# Editing a nanobody against holo-[acyl-carrier-protein] synthase

The target is holo-[acyl-carrier-protein] synthase from Planctomycetaceae, possibly a single domain of it: MGTSLCETIRIGRLIERHGERFLSRIYTPAEIIACRERTEYLQQFTMYWAIKDATVRAIGPYAGPGLSWREVLVQEDGNYRFEIVLRGELALVADRMKIGKIMVSAAHCRTMATANVIALHESLPAL

The starting binder is a nanobody: QVQLVESGGGLVQPGRSLRLSCAASGYTLSYAWIAWYRQAPGKQRELVASILGDDIADYADSVKGRFTISRDNGKNTVYLQMNSLKPEDTAVYYCNVISVDYWGQGTQVTVSS

Computed backbone of the complex, before any changes:
């Protein structure tokens, strides 16, 4: 299980000071577009960071050096239902660990976002 | 077992320098978002500096121009160079992987005449 909590002002300051250098280090181009289209775009960026960070913490201790935040792709259906797509080293790690399902819970308010990620072994029955 | 160990603290006179180190074991710091925090007695813990990857560093306004954060991936270590120290910099300094509960034990910095 991975858990993350992040203040919106922290992400906002990095965007203000570093702009696209910061965003491109963490987010894919598609994620940047998706977040910017929302009125609450800072909260969206913060929530996507929290999801990526929680995913890395749930899986990443078994990955080698060279982890990239962009290897965790966040897709949203508009009802705070999130799909995680893993790429690169994290995808290889997930295959070795026999991960069958990644469950995500995330939320935000004006000042912070939180995420919880649970990776389930493919042999475990769903609850 | 993830461990973060801070070192390099001490008692120094105003205007002097110290270099803090944060060494990790059981965790690779290479692409982590690493921060130094400090906590003075009776105050809340505050962000001092952070580094993301090898090229994005950010600083609290109170330390900008005096402190420099850097990374040595060969030693799996992050540094905080603290120049022109002031009494207001007196605190316990912690390193942390941002947004997780991996904290070091802290190192005391005391700036006193």

Residues are numbered sequentially along each chain, without an antibody scheme. All structures and outcomes here are model predictions, and none is an experimental measurement.

The target site is mostly helical and rich in arginines, including R10, R13, R17, R21, R25 and R57. Among them lie the nonpolar L14, F22, I26, W49 and W69. Initially, the nanobody's CDR1 reaches W49 and the loop around P65, CDR2 follows the stretch from L14 to I26, and CDR3 meets R10 and R57.

Each candidate is compared with the parent sequence, meaning the best design so far. Edits always refer to the binder.

## I56L/D58E

This pair of CDR2 edits is expected to help. Leucine at 56 keeps isoleucine's contacts with the target's H18 and F22 but trades R21 for R25. At 58, aspartate's salt bridge to target R17 gives way to glutamate bridges with R10 and R13. The longer acid may reach these arginines more easily, though neither edit is tested alone here. This candidate becomes the parent sequence.

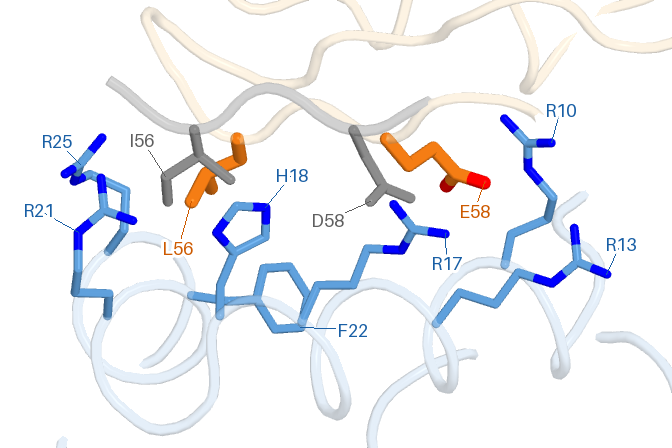
I56L/D58E near target R10, R13, H18 and F22, with old side chains in gray, new ones in orange and target residues in blue. Each close-up shows one of several predicted models, with close polar atoms joined by dashes; the text goes by what most predictions agree on, which may be fewer bonds.

## G26M/W33Q

Together, these CDR1 edits are expected to hurt badly, and the binder can no longer be placed reliably. G26 has no lasting target contact, whereas W33 lies against the target's C6, R10, I11, L14 and W49. Replacing that broad ring with polar glutamine is the likelier cause, although losing glycine could also strain the loop.

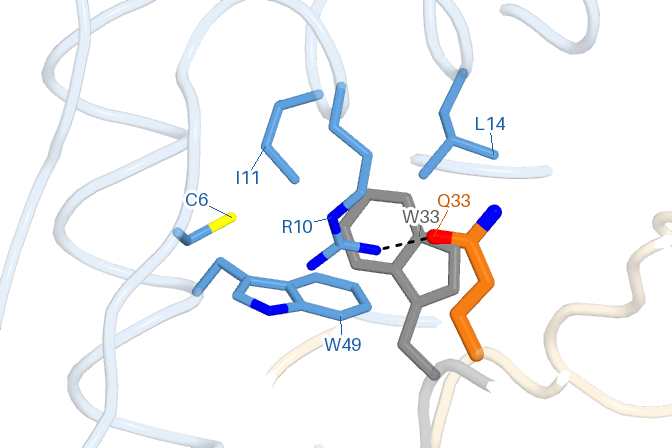
W33Q beside target R10, I11, L14 and W49.

## Y27S/E58Y

A large setback is expected from this pair, which leaves the binding geometry uncertain. In the parent sequence, Y27 in CDR1 rests on target R57, and E58 pairs with target R10 and R13. The candidate gives up both a ring and a charge, and either loss could matter.

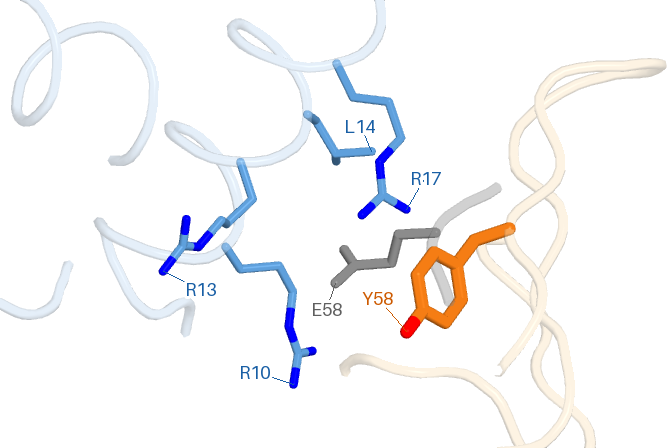
E58Y near target R10, R13 and R17.

## Y59N/S99T

These edits are expected to hurt. Position 59 in CDR2 only grazes target R17 with either side chain. In CDR3, S99 hydrogen-bonds to the target's D53, R57 and L5 backbone, and threonine keeps only the R57 bond while still touching W49. Binder E58 also loses its bridge to R13. Threonine's extra methyl may disturb a close fit.

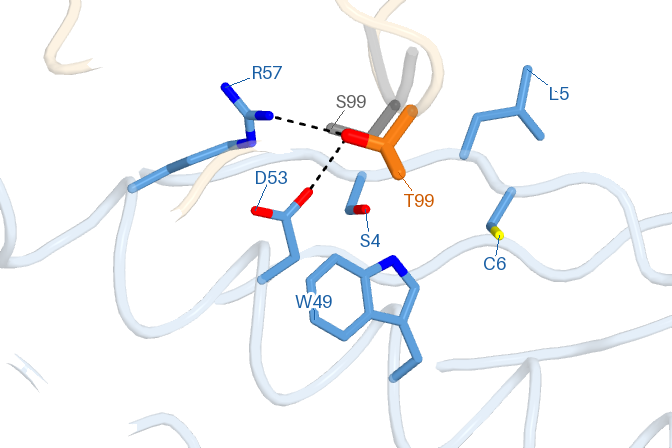
S99T among target L5, W49, D53 and R57.

## D55E/Y59L

Here the expected effect is neutral, so the parent sequence stays. D55 in CDR2 forms salt bridges with target R21 and R25, whereas glutamate only brushes H18 and R21. Leucine at 59 stays as peripheral as tyrosine. The contacts do not explain why losing those bridges costs nothing apparent.

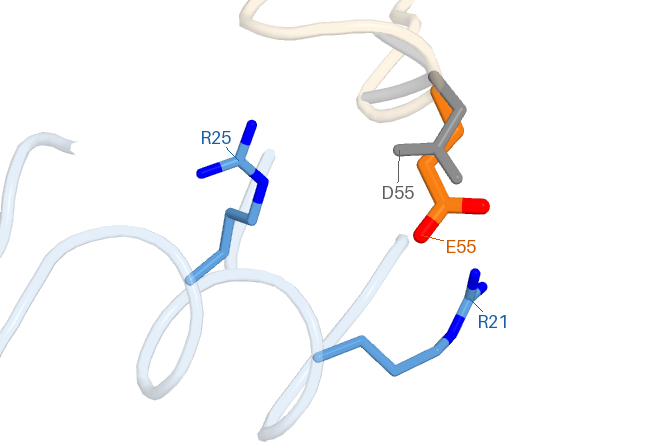
D55E near target R21 and R25.

## A57T/V100T

Placing threonine at both positions is expected to help greatly. In CDR2, residue 57 keeps its backbone hydrogen bond to target H18 and adds one to R17. In CDR3, residue 100 goes from resting on target R57 to scarcely meeting it.

Threonine might steady the CDR2 backbone or suit an exposed position better than valine. However, binder E58 loses its bridge to R13 and S99 its bond to D53, so the contacts explain the gain only partly. Both edits enter the parent sequence.

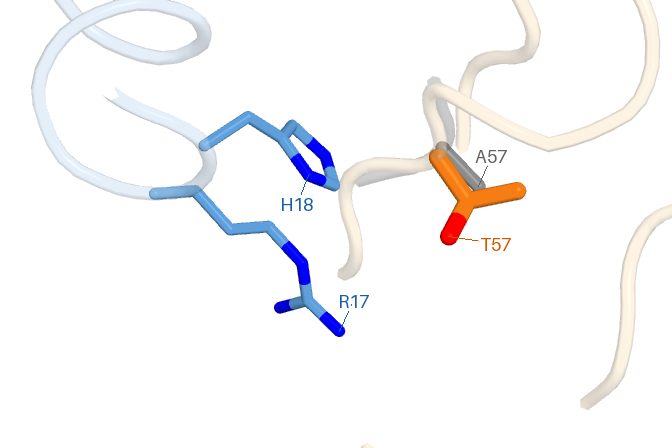
A57T beside target R17 and H18.

## Y59R

This single edit is expected to hurt severely. Tyrosine makes only marginal contact with target R17, but arginine brings a positive charge close to it. Repulsion is a plausible cause, especially as uncharged leucine was tolerated here alongside D55E. Binder L52 also loses contact with target L14, and a new hydrogen bond from framework Y37 to target R10 does not compensate.

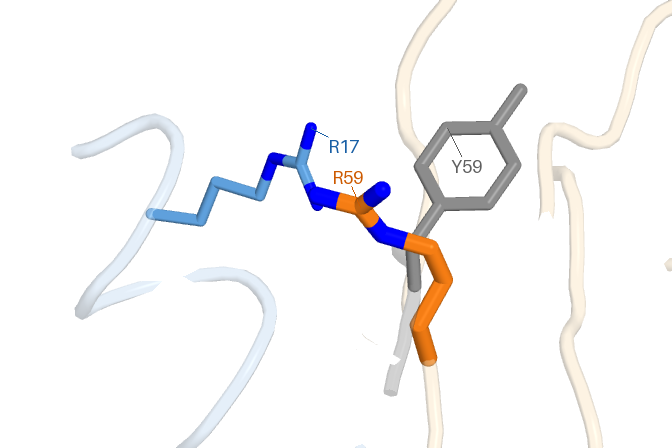
Y59R next to target R17.

## Y31I/Y102W

The combination is expected to hurt. Isoleucine at 31 in CDR1 retains tyrosine's contacts with target L67 and W69, adding V56 and a backbone hydrogen bond to W69. Position 102 in CDR3 hardly reaches target R57 with either ring. Binder Y27 loses its hydrogen bond to R57, but with several contacts gained, the reason for the decline is unclear.

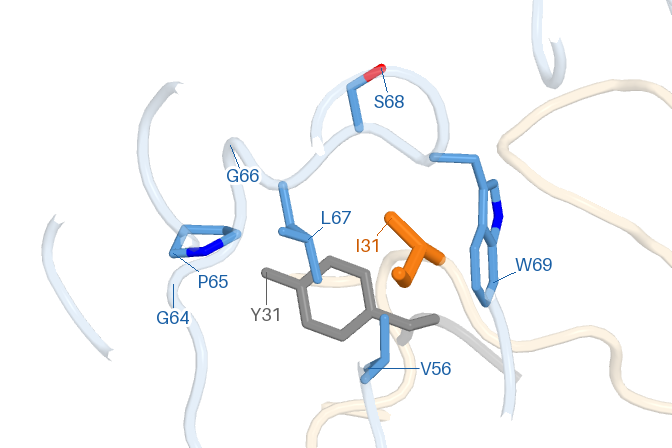
Y31I near target V56, L67 and W69.

## Y27F/E58P

This candidate is expected to hurt considerably, with no dependable placement on the target. Phenylalanine lacks the hydroxyl available for Y27's hydrogen bond to target R57. Proline removes E58's charge partner for target R10 and constrains the CDR2 backbone. Any of these changes could contribute.

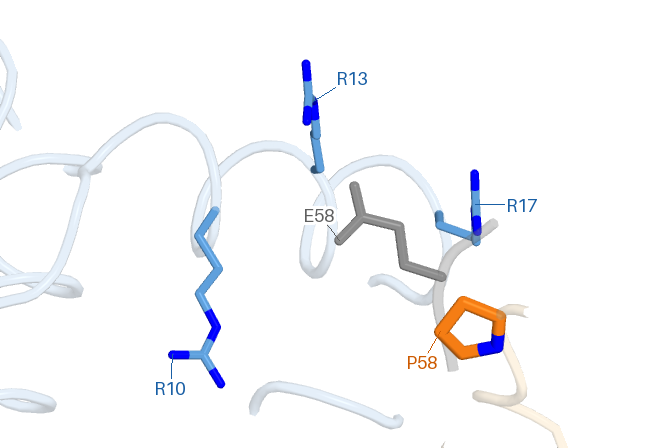
E58P near target R10, R13 and R17.

## L56I

Restoring isoleucine is expected to help. It contacts the target's H18, R21 and F22, where leucine met H18, F22 and R25. The whole binder also shifts: W33 gains target F22, I26 and W69, while Y31 leaves L67 and W69, and Y27 loses its bond to R57.

Better seating of W33 among nonpolar residues may explain the gain. The result also hints that D58E drove the earlier improvement, though the background has since changed. This is now the parent sequence.

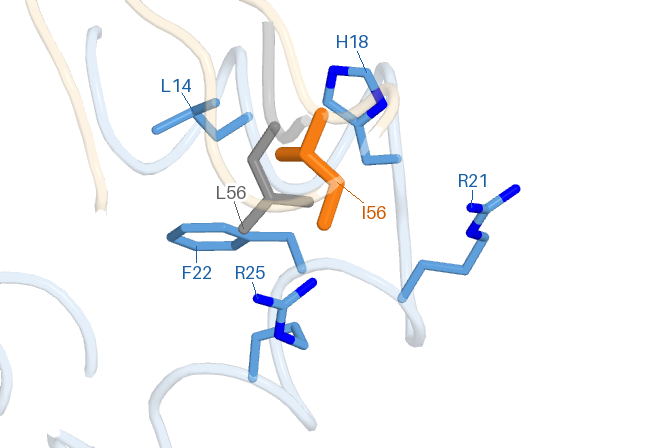
L56I beside target H18, R21, F22 and R25.

## S50D/T100M

Making these two edits is expected to hurt. Position 50 in CDR2 goes from a glancing contact with target R10 to a salt bridge, and methionine at 100 reaches target G60, where threonine only skimmed R57. Meanwhile, binder E58 abandons R10 for R17 and H18. The two acids may compete for one arginine, although methionine could also be responsible.

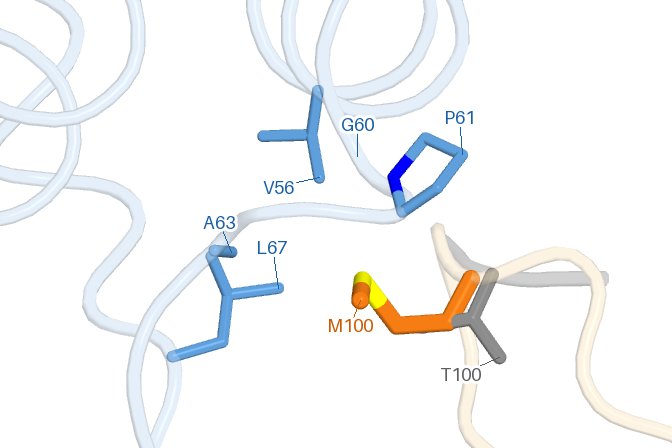
T100M near target G60 and P61.

## Y31V/W33D

A steep loss is expected from these CDR1 edits, and no trustworthy complex emerges. Y31 now only grazes target R25, but W33 contacts the target's L14, F22, I26, W49 and W69. Aspartate cannot fill that space and would be costly to bury, making it the likelier culprit.

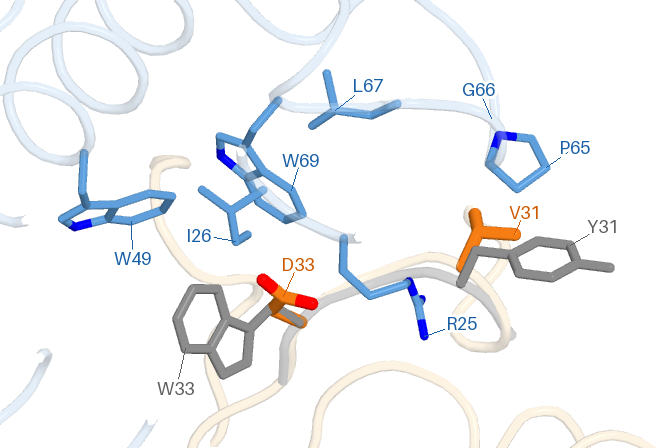
Y31V/W33D laid onto the parent sequence's pose, near target R25, I26, W49 and W69.

## T57K

Lysine here is expected to hurt. The backbone hydrogen bond to target H18 survives, so the contacts show no clear cause. A long, positive side chain may be unwelcome near the target's arginines.

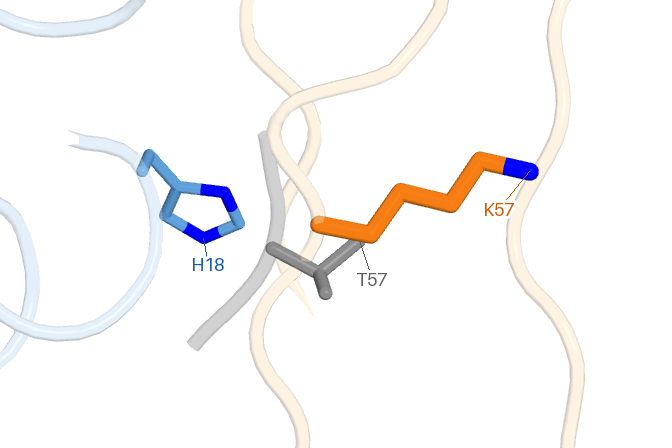
T57K beside target H18.

## W33R/E58W

This pair is expected to hurt greatly and leaves the binder without a convincing position. Arginine puts a charge where W33 meets the target's nonpolar patch. Tryptophan replaces E58, which touches target L14 and forms a salt bridge with R10. Both changes plausibly disrupt the interface, and their effects cannot be separated.

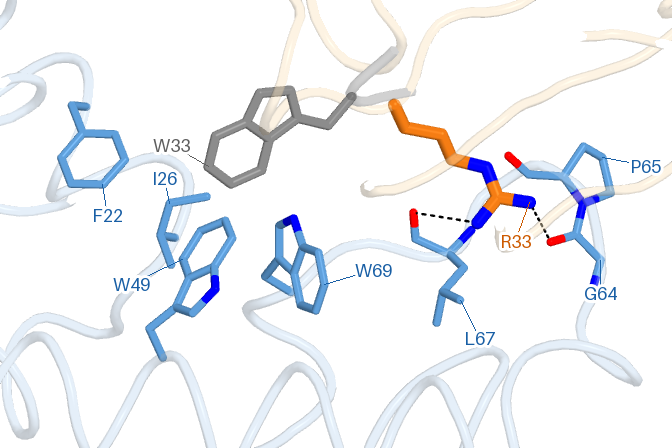
W33R among target F22, I26, W49 and W69.

## S99L

On its own, this CDR3 edit is expected to hurt sharply, and the binding mode becomes uncertain. S99 hydrogen-bonds to target D53 and W69 while nestling against V56 and W69. Leucine is larger and has no hydroxyl, so crowding and lost hydrogen bonds are both plausible causes.

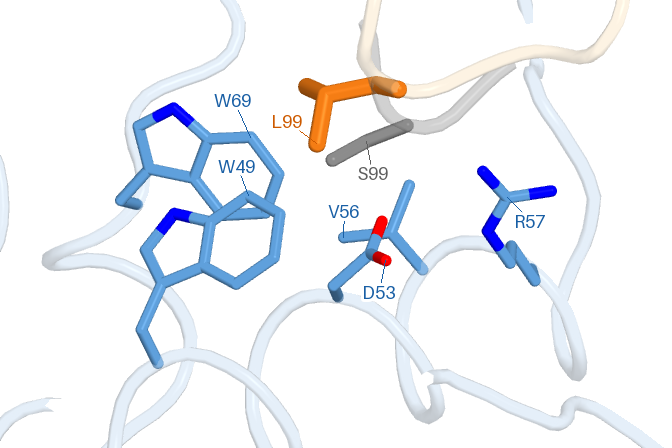
S99L among target D53, V56 and W69.

## S99Q/Y102V

These CDR3 edits are also expected to hurt heavily. Glutamine touches target D53, V56 and W69 but makes none of serine's hydrogen bonds. Position 102 loses only a faint contact with target P61. Alongside the threonine and leucine candidates, this suggests that polarity alone is insufficient at 99 and that serine's size matters.

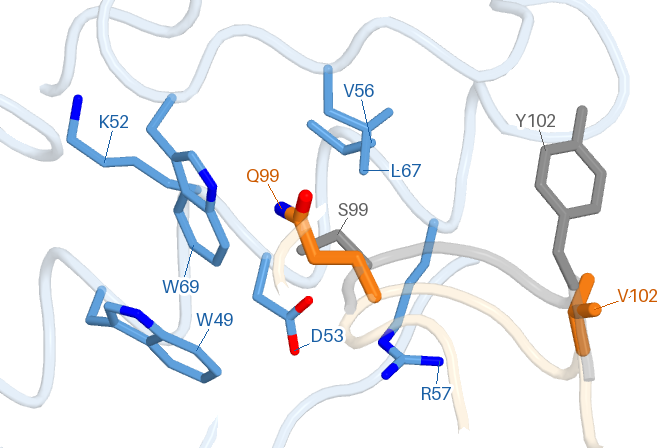
S99Q/Y102V near target D53, V56 and W69.

## The resulting design

The best design is the L56I candidate: QVQLVESGGGLVQPGRSLRLSCAASGYTLSYAWIAWYRQAPGKQRELVASILGDDITEYADSVKGRFTISRDNGKNTVYLQMNSLKPEDTAVYYCNVISTDYWGQGTQVTVSS

It differs from the start by A57T/D58E/V100T, since position 56 has returned to isoleucine. It is predicted to be far better than the starting nanobody, with a confidently modelled interface.

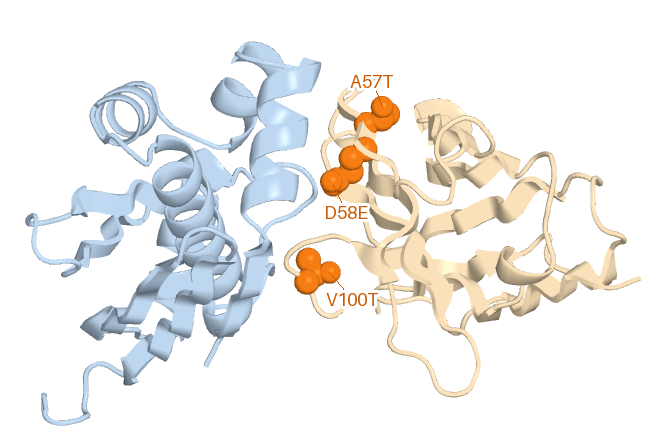
The final complex, with the target in pale blue, the binder in pale orange and side chains that differ from the start as orange spheres.

## What this target wants from a binder

The predictions favor a nonpolar center. Binder W33 supplies a large ring against target L14, F22, I26, W49 and W69, supported by L52, I56 and I98. Every polar or charged replacement of W33 fared much worse, though each came with a second edit. Isoleucine is preferred to leucine at 56, and a small hydroxyl-bearing serine at 99 suits target D53 and W69.

Around that center, the favored design pairs acids with target arginines: E58 with R10, D55 with R21 and framework D61 with R13. The bridge from 55 appears dispensable, and an extra acid at 50 brought no benefit alongside T100M. Threonines at 57 and 100 are favored as a pair, with the backbone of 57 bonding to target H18.

The predictions argue against positive side chains at binder positions 57 and 59, anything larger than serine at 99, and giving up either the ring at 33 or the acid at 58.